Biochemist: The target is a bacterial ferredoxin, with this sequence: MRIEVKRDLCIGASSCVIVAPGVFELDSELKAIVKDPNGADAHTILEAARACPTLAIYLYDDDGKQIFPLPPAPTS

The starting minibinder is: PMAAAARRRSRIVDMIMEIQEAMYRYVAENRLKDPISDRDARRIVRRKFRKYGFSVKRDSELFRLLVRSGKAVARGAIAMQ

Folding the sequences together gives this model.
């Protein structure tokens, strides 16, 4: 699983670090960075991404397919 | 042991999301334009700590992180208004 943190979207809420401290850490600017993409199981990483208030965490499977956030359905 | 750890993590996630909702509500109800005060942020987080059975003394680092987290959420909510 590949993990990207979009720094522009990260507001420093640090929910990802709280949920998955083996995967994320805060840098000196209080932005989330990935320290170990294998530091937790996929379910835990998903929970961390879902807890991000600005959805700054993007997840991709081993084939490069985006798992999270899912593209919005054509409107609702 | 793995189920227990997952359950604890899920409760922490629930608490985080409730704090986020409380911060959004606080910003909207008070028409907040400046950062939430440290006192009000701590009050909101302490209520959630009590609800979810965490101790400010025992879990002091988690408390500090959640207060900082809540302030960041409130700031984001102001920007959305």
């Amino acid at each position: 699983m590949r993990i990207e943190v979009k720094r522009d979207l990260c507001i420093g809420a640090s929910s990802c670090v709280i949920v998955a401290p083996g995967v994320f850490e805060l840098d000196s600017e209080l932005k989330a960075i990935v320290k170990d993409p294998n530091g937790a199981d996929a379910h835990t990483i998903l929970e961390a991404a879902r807890a991000c208030p600005t959805l700054a965490i993007y997840l991709y499977d081993d084939d490069g397919k985006q798992i999270f956030p899912l593209p919005p359905a054509p409107t609702s | 042991p793995m189920a227990a750890a997952a359950r604890r993590r899920s409760r922490i996630v629930d608490m985080i999301m409730e704090i986020q909702e409380a911060m959004y509500r606080y910003v909207a109800e008070n028409r907040l334009k400046d950062p939430i005060s440290d006192r009000d942020a701590r009050r909101i987080v302490r209520r959630k700590f009590r609800k979810y059975g965490f101790s400010v003394k025992r879990d002091s680092e988690l408390f500090r992180l959640l207060v900082r987290s809540g302030k960041a959420v409130a700031r984001g909510a102001i920007a959305m208004q």

Structural biologist: All the structures and binding outcomes here are computed predictions, not measurements.

Biochemist: What happens with Ile16→Thr in the binder's first helix?

Structural biologist: Predicted binding is much weaker than for the starting design. Ile16 rests against the target's Ile18, whereas the mutant cannot be placed reliably on the target. Threonine is smaller and more polar, so it probably covers that hydrophobic side chain poorly. The start remains the working design.

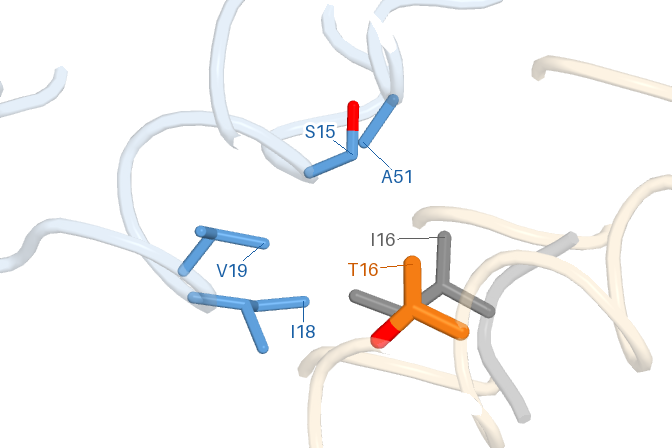
Ile16→Thr near target Ser15, Ile18, Val19 and Ala51, with the old side chain gray, the new one orange and target residues blue. Here and below, any dashes link polar atoms that lie close in one sampled model; the description keeps to bonds found in a majority of the models.

Biochemist: And Ala72→Val, in helix 3?

Structural biologist: The predicted effect is positive. Alanine only grazes the target loop of Ile11, Gly12 and Ala13, while valine packs against it, its extra methyl groups apparently filling a gap. Val72 joins the working design.

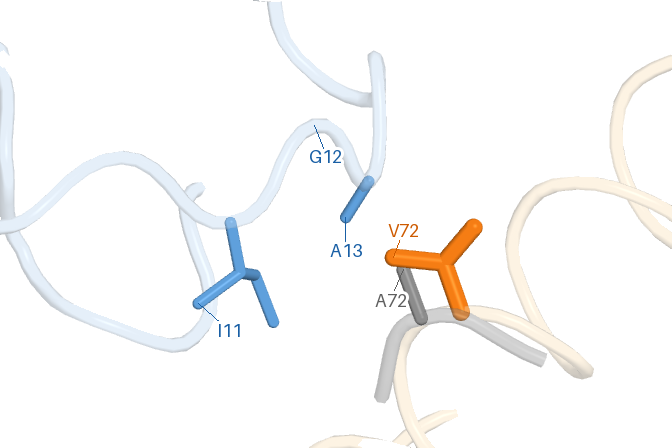
Ala72→Val beside target Ile11, Gly12 and Ala13.

Biochemist: What about Leu62→Phe in the same helix?

Structural biologist: It underperforms badly in silico. Phenylalanine settles against target Ile18, which leucine hardly reaches, and binder Val13 gains contact with target Ala51. However, binder Gln20 trades its hydrogen bond to the Ala51 backbone for one to target Ser15. The ring may nudge the whole interface into a less favorable position.

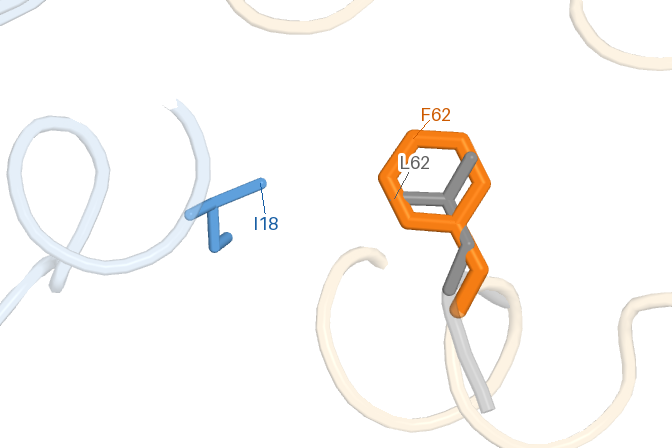
Leu62→Phe beside target Ile18.

Biochemist: How does Val13→Tyr in helix 1 fare?

Structural biologist: This mutant is a poorer predicted binder. Valine sits against target Val19 and Glu47. Tyrosine keeps Glu47, leaves Val19 and reaches target Arg50 and Ala51, hydrogen bonding to Arg50. Binder Met17 also gains contact with Ala51, but binder Arg9 stops packing against target Val19 and Thr44. The new contacts seem not to repay those displaced.

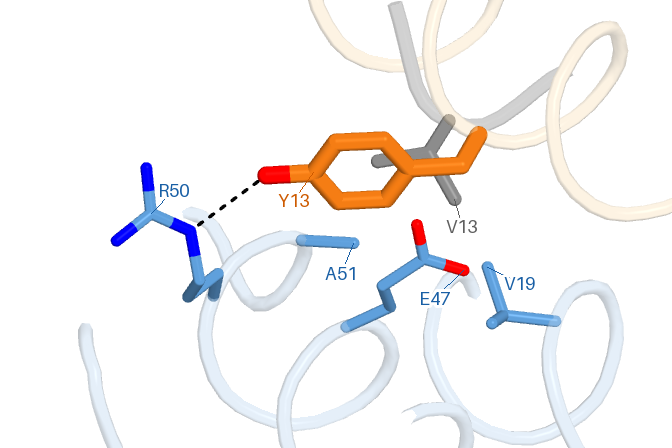
Val13→Tyr among target Val19, Glu47, Arg50 and Ala51.

Biochemist: What does Val73→Ser do in helix 3?

Structural biologist: Predicted binding is sharply reduced. Valine lies against Pro53 in a target loop, while serine only brushes that residue and target Ile11 and Ala13. A small polar group is probably a poor partner for proline's nonpolar ring.

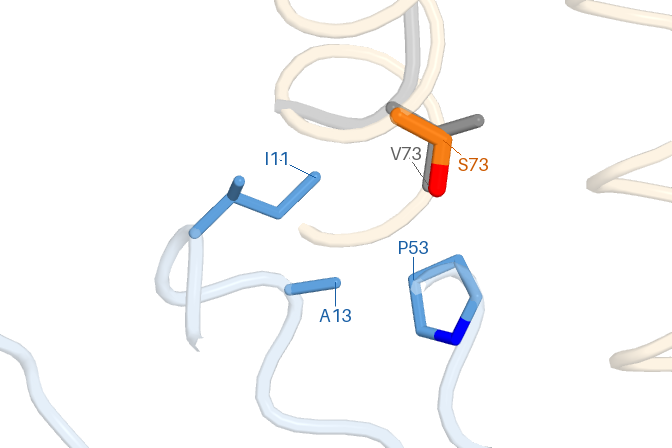
Val73→Ser near target Ile11, Ala13 and Pro53.

Biochemist: And Val73→Phe?

Structural biologist: The predicted effect is negative, though less so than with serine. Phenylalanine meets target Pro53 as valine does, so the contacts alone don't explain the loss. Together, these swaps suggest a preference for a compact hydrophobic residue, and Val73 stays.

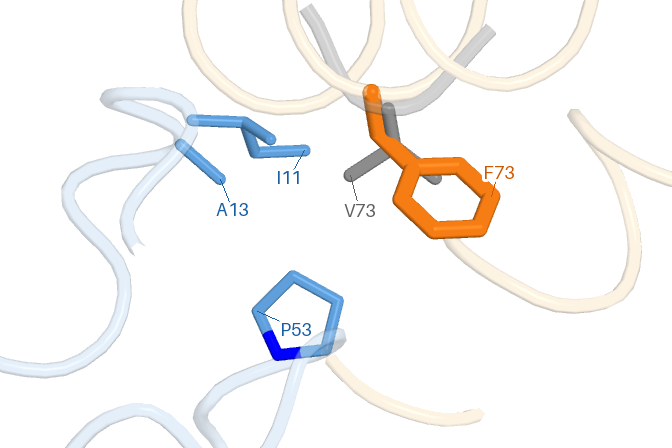
Val73→Phe near target Ile11, Ala13 and Pro53.

Biochemist: What about Pro35→Gly, in a binder loop?

Structural biologist: Predicted binding is weaker. Neither residue keeps up any contact with the target, so the interface offers no explanation. Glycine might loosen a loop that proline holds in shape.

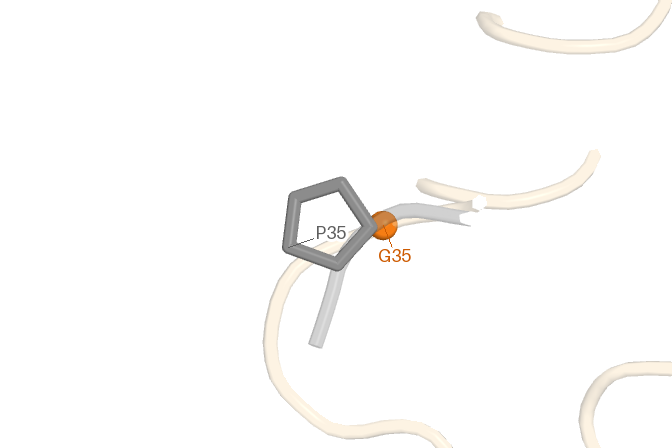
Pro35→Gly, with no target residue close enough to show.

Biochemist: Back in helix 1, how does Val13→Lys do?

Structural biologist: It is a far poorer predicted binder. Valine fits against target Val19 and Glu47, but with lysine no dependable bound arrangement emerges. Although lysine could in principle pair with Glu47, this result and the tyrosine mutant suggest that the site suits a short nonpolar side chain.

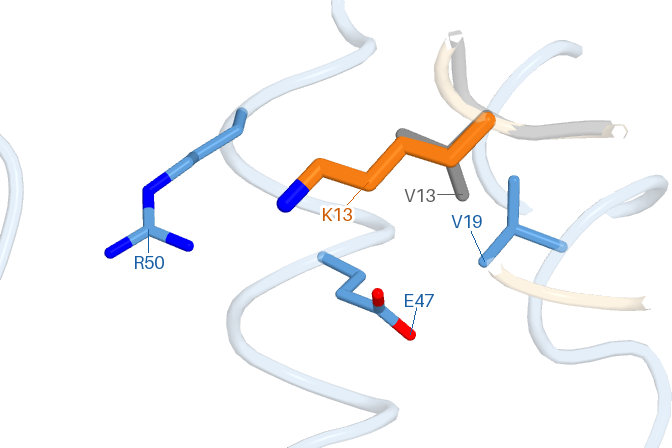
Val13→Lys laid onto the earlier design's pose, with target Val19, Glu47 and Arg50.

Biochemist: And Arg9→Trp, a turn earlier?

Structural biologist: The predicted effect is strongly negative. Arginine lies along target Val19 and Thr44 and hydrogen bonds to Thr44, whereas the mutant's position on the target is uncertain. A rigid, bulky ring presumably cannot stand in for a flexible chain with a polar tip.

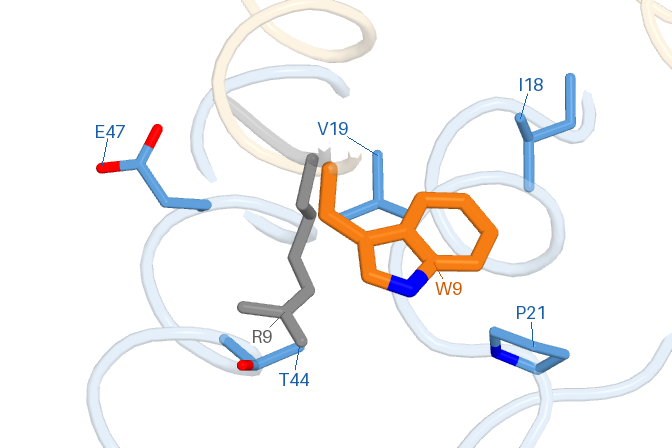
Arg9→Trp with target Ile18, Val19, Pro21, Thr44 and Glu47.

Biochemist: What comes of Tyr24→Glu, farther along helix 1?

Structural biologist: Predicted binding is essentially unchanged. Tyrosine only skims target Pro53, and glutamate makes no lasting contact, so there seems to be little to lose. The working design keeps tyrosine.

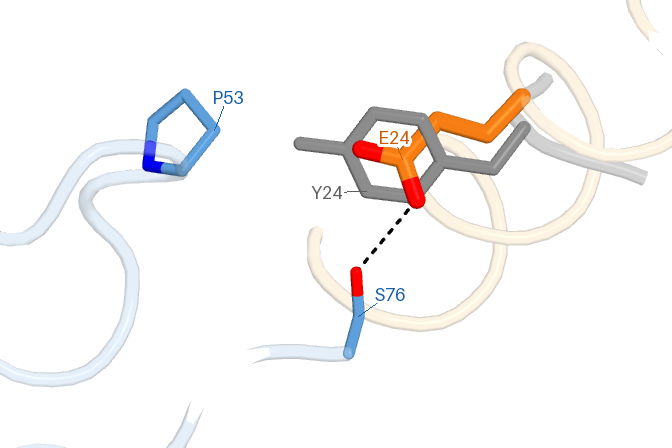
Tyr24→Glu with target Pro53 and Ser76.

Biochemist: How about Gly76→Ala in helix 3?

Structural biologist: This mutant outperforms the working design in silico. Glycine has no consistent target contact, while alanine lightly touches target Ile11. Alanine also favors helices more than glycine does, so it may steady the segment carrying binder Val72 and Val73. The swap is kept.

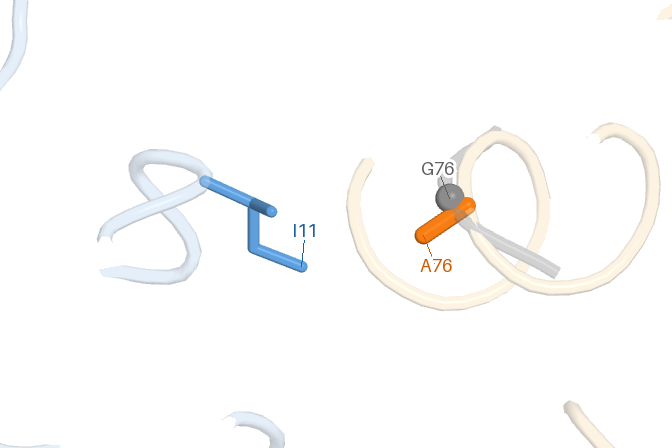
Gly76→Ala beside target Ile11.

Biochemist: And Ser60→Pro, early in that helix?

Structural biologist: Predicted binding stays about the same. Neither residue engages the target, and proline is often tolerated near the beginning of a helix, which may apply here. Ser60 is retained.

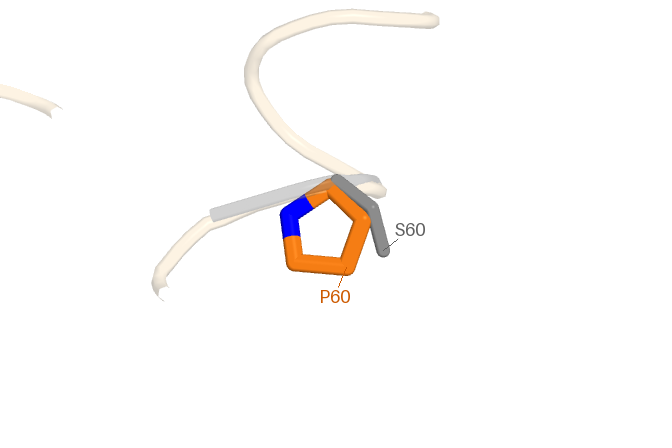
Ser60→Pro, with no target residue near enough to draw.

Biochemist: What does Ile16→Phe do in helix 1?

Structural biologist: Predicted binding is greatly reduced. In the working design, isoleucine nestles against Ser15 and Ile18 on a target helix, while the mutant yields no convincing placement. Since threonine also fares badly, the site appears to need isoleucine's size and shape as well as its hydrophobicity.

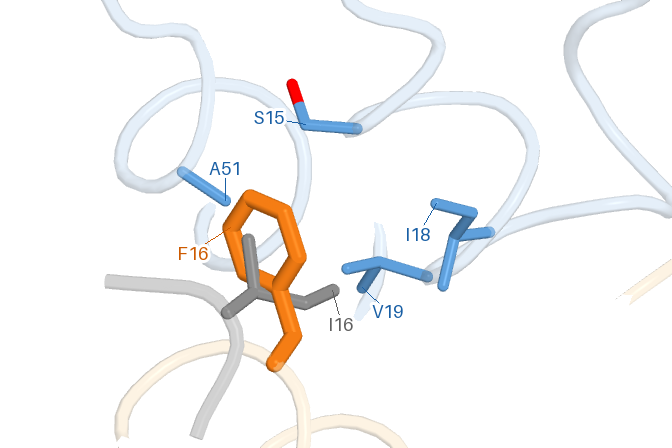
Ile16→Phe among target Ser15, Ile18, Val19 and Ala51.

Biochemist: What about Val72→Ser in helix 3?

Structural biologist: It underperforms by a wide margin in silico. Valine presses against target Ile11 and Ala13, whereas serine makes only glancing contact with them and Gly12. Like the original alanine, it is probably too small to fill the space.

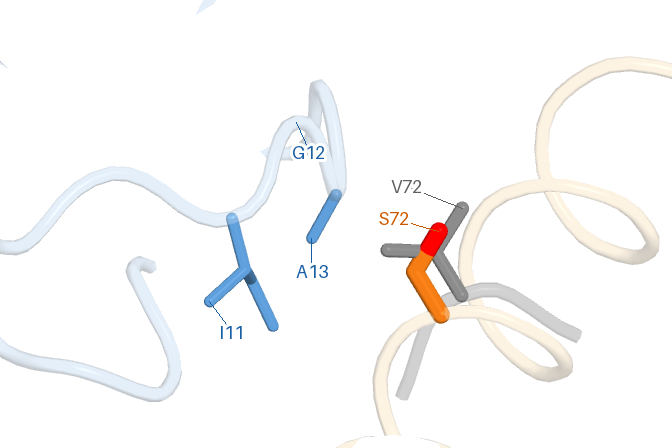
Val72→Ser beside target Ile11, Gly12 and Ala13.

Biochemist: How does Tyr24→Arg in helix 1 compare?

Structural biologist: Predicted binding is stronger. Arginine, like tyrosine, only grazes target Pro53 here, so the contacts don't account for the gain. Attraction to an overall acidic target is possible, though glutamate's lack of a penalty makes that tentative. Arg24 enters the working design.

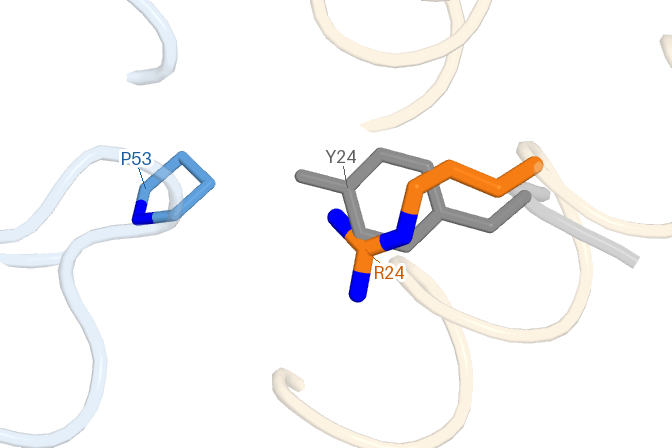
Tyr24→Arg beside target Pro53.

Biochemist: And Arg9→Lys in the same helix?

Structural biologist: That gives a poorer predicted binder. Lysine preserves the packing and hydrogen bond with target Thr44 but loses target Val19, while binder Met17 picks up target Ala51. Positive charge alone seems insufficient, and arginine's longer reach and flat tip may span the site better.

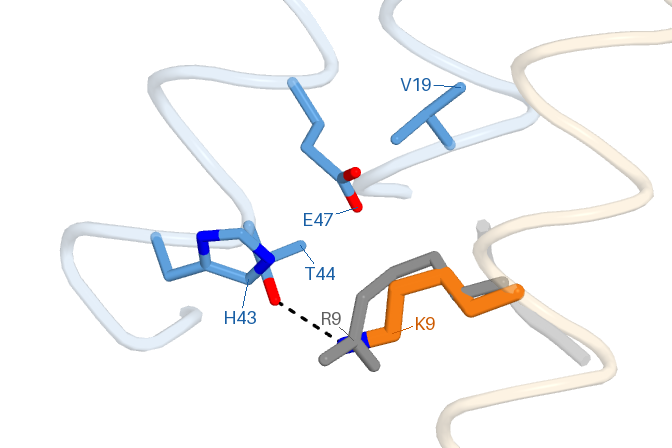
Arg9→Lys with target Val19, His43, Thr44 and Glu47.

Biochemist: What happens with Ser69→Asn in helix 3?

Structural biologist: Predicted binding is far weaker. Both residues hydrogen bond to the backbone of target Ala13, and asparagine adds packing against it, so no lost contact explains the drop. The larger amide may crowd a spot where the helix closely approaches the target loop.

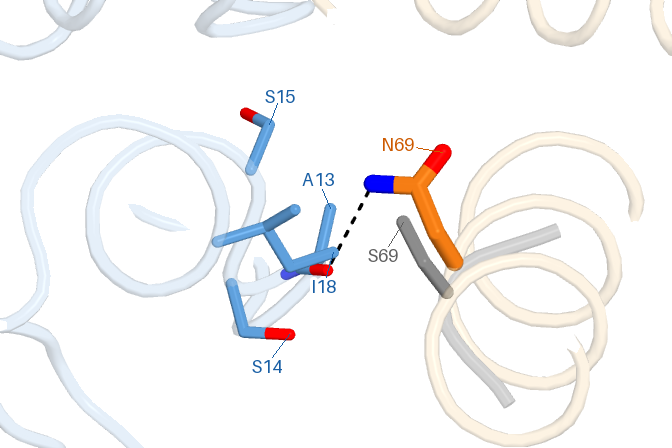
Ser69→Asn near target Ala13, Ser14, Ser15 and Ile18.

Biochemist: What about Ala3→Ser, in the loop at the binder's N terminus?

Structural biologist: Predicted binding is improved, and the swap is carried forward. Neither residue has a persistent contact with the target, so the reason is unclear.

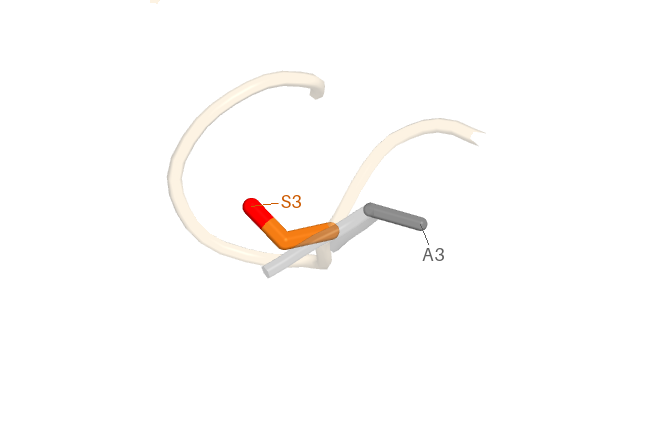
Ala3→Ser, with no target residue within drawing range.

Biochemist: And Val72→Thr in helix 3?

Structural biologist: The predicted effect is roughly neutral. Threonine sits against target Ile11 and Ala13 just as valine does. It shares valine's branched shape, which alanine and serine lack, so shape seems to matter more here than strict hydrophobicity. The working design keeps valine.

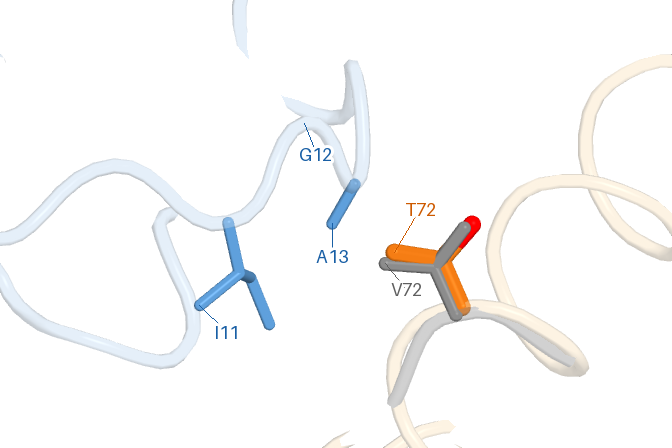
Val72→Thr beside target Ile11, Gly12 and Ala13.

Biochemist: Which design comes out best overall?

Structural biologist: The one combining Ala3→Ser, Tyr24→Arg, Ala72→Val and Gly76→Ala. It is a far better predicted binder than the start, and its interface is modelled with confidence. Its sequence is: PMSAAARRRSRIVDMIMEIQEAMRRYVAENRLKDPISDRDARRIVRRKFRKYGFSVKRDSELFRLLVRSGKVVARAAIAMQ

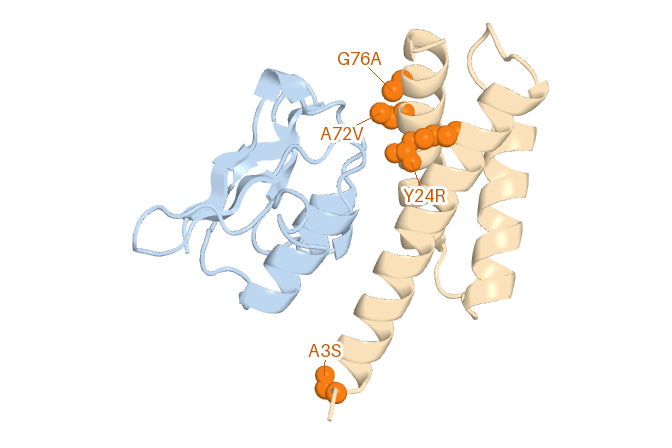
The whole final complex, with the target pale blue, the binder pale orange and side chains that differ from the start as orange spheres.

Biochemist: So what does this target want from a binder?

Structural biologist: The predictions favor closely fitting nonpolar side chains on helices 1 and 3. Binder Val13 meets target Val19 and Glu47, and binder Ile16 meets target Ser15 and Ile18, with binder Leu65 and Leu66 also covering Ile18. Position 72 does best with a small branched residue, valine or threonine, against target Ile11 and Ala13, and position 73 with valine against target Pro53.

Polar contacts surround that patch. Arginine is favored at binder position 9, where in the final model it lies on target Val19, hydrogen bonds to Thr44 and forms a salt bridge with Glu47. Binder Gln20 and the small Ser69 bond to the target backbone at Ala51 and Ala13, respectively. The final model also has binder Arg24 bonding to the backbone of target Pro53, and binder Arg68 to target Ser14 and the Gly12 backbone. No swap tests binder positions 20, 65, 66 or 68.

The predictions argue against aromatic rings at binder positions 9, 13, 16, 62 and 73, lysine at 9 or 13, threonine at 16, serine at 72 or 73, asparagine at 69 and glycine at 35. Overall, they favor side chains sized to the available space, even over larger ones that touch more of the target.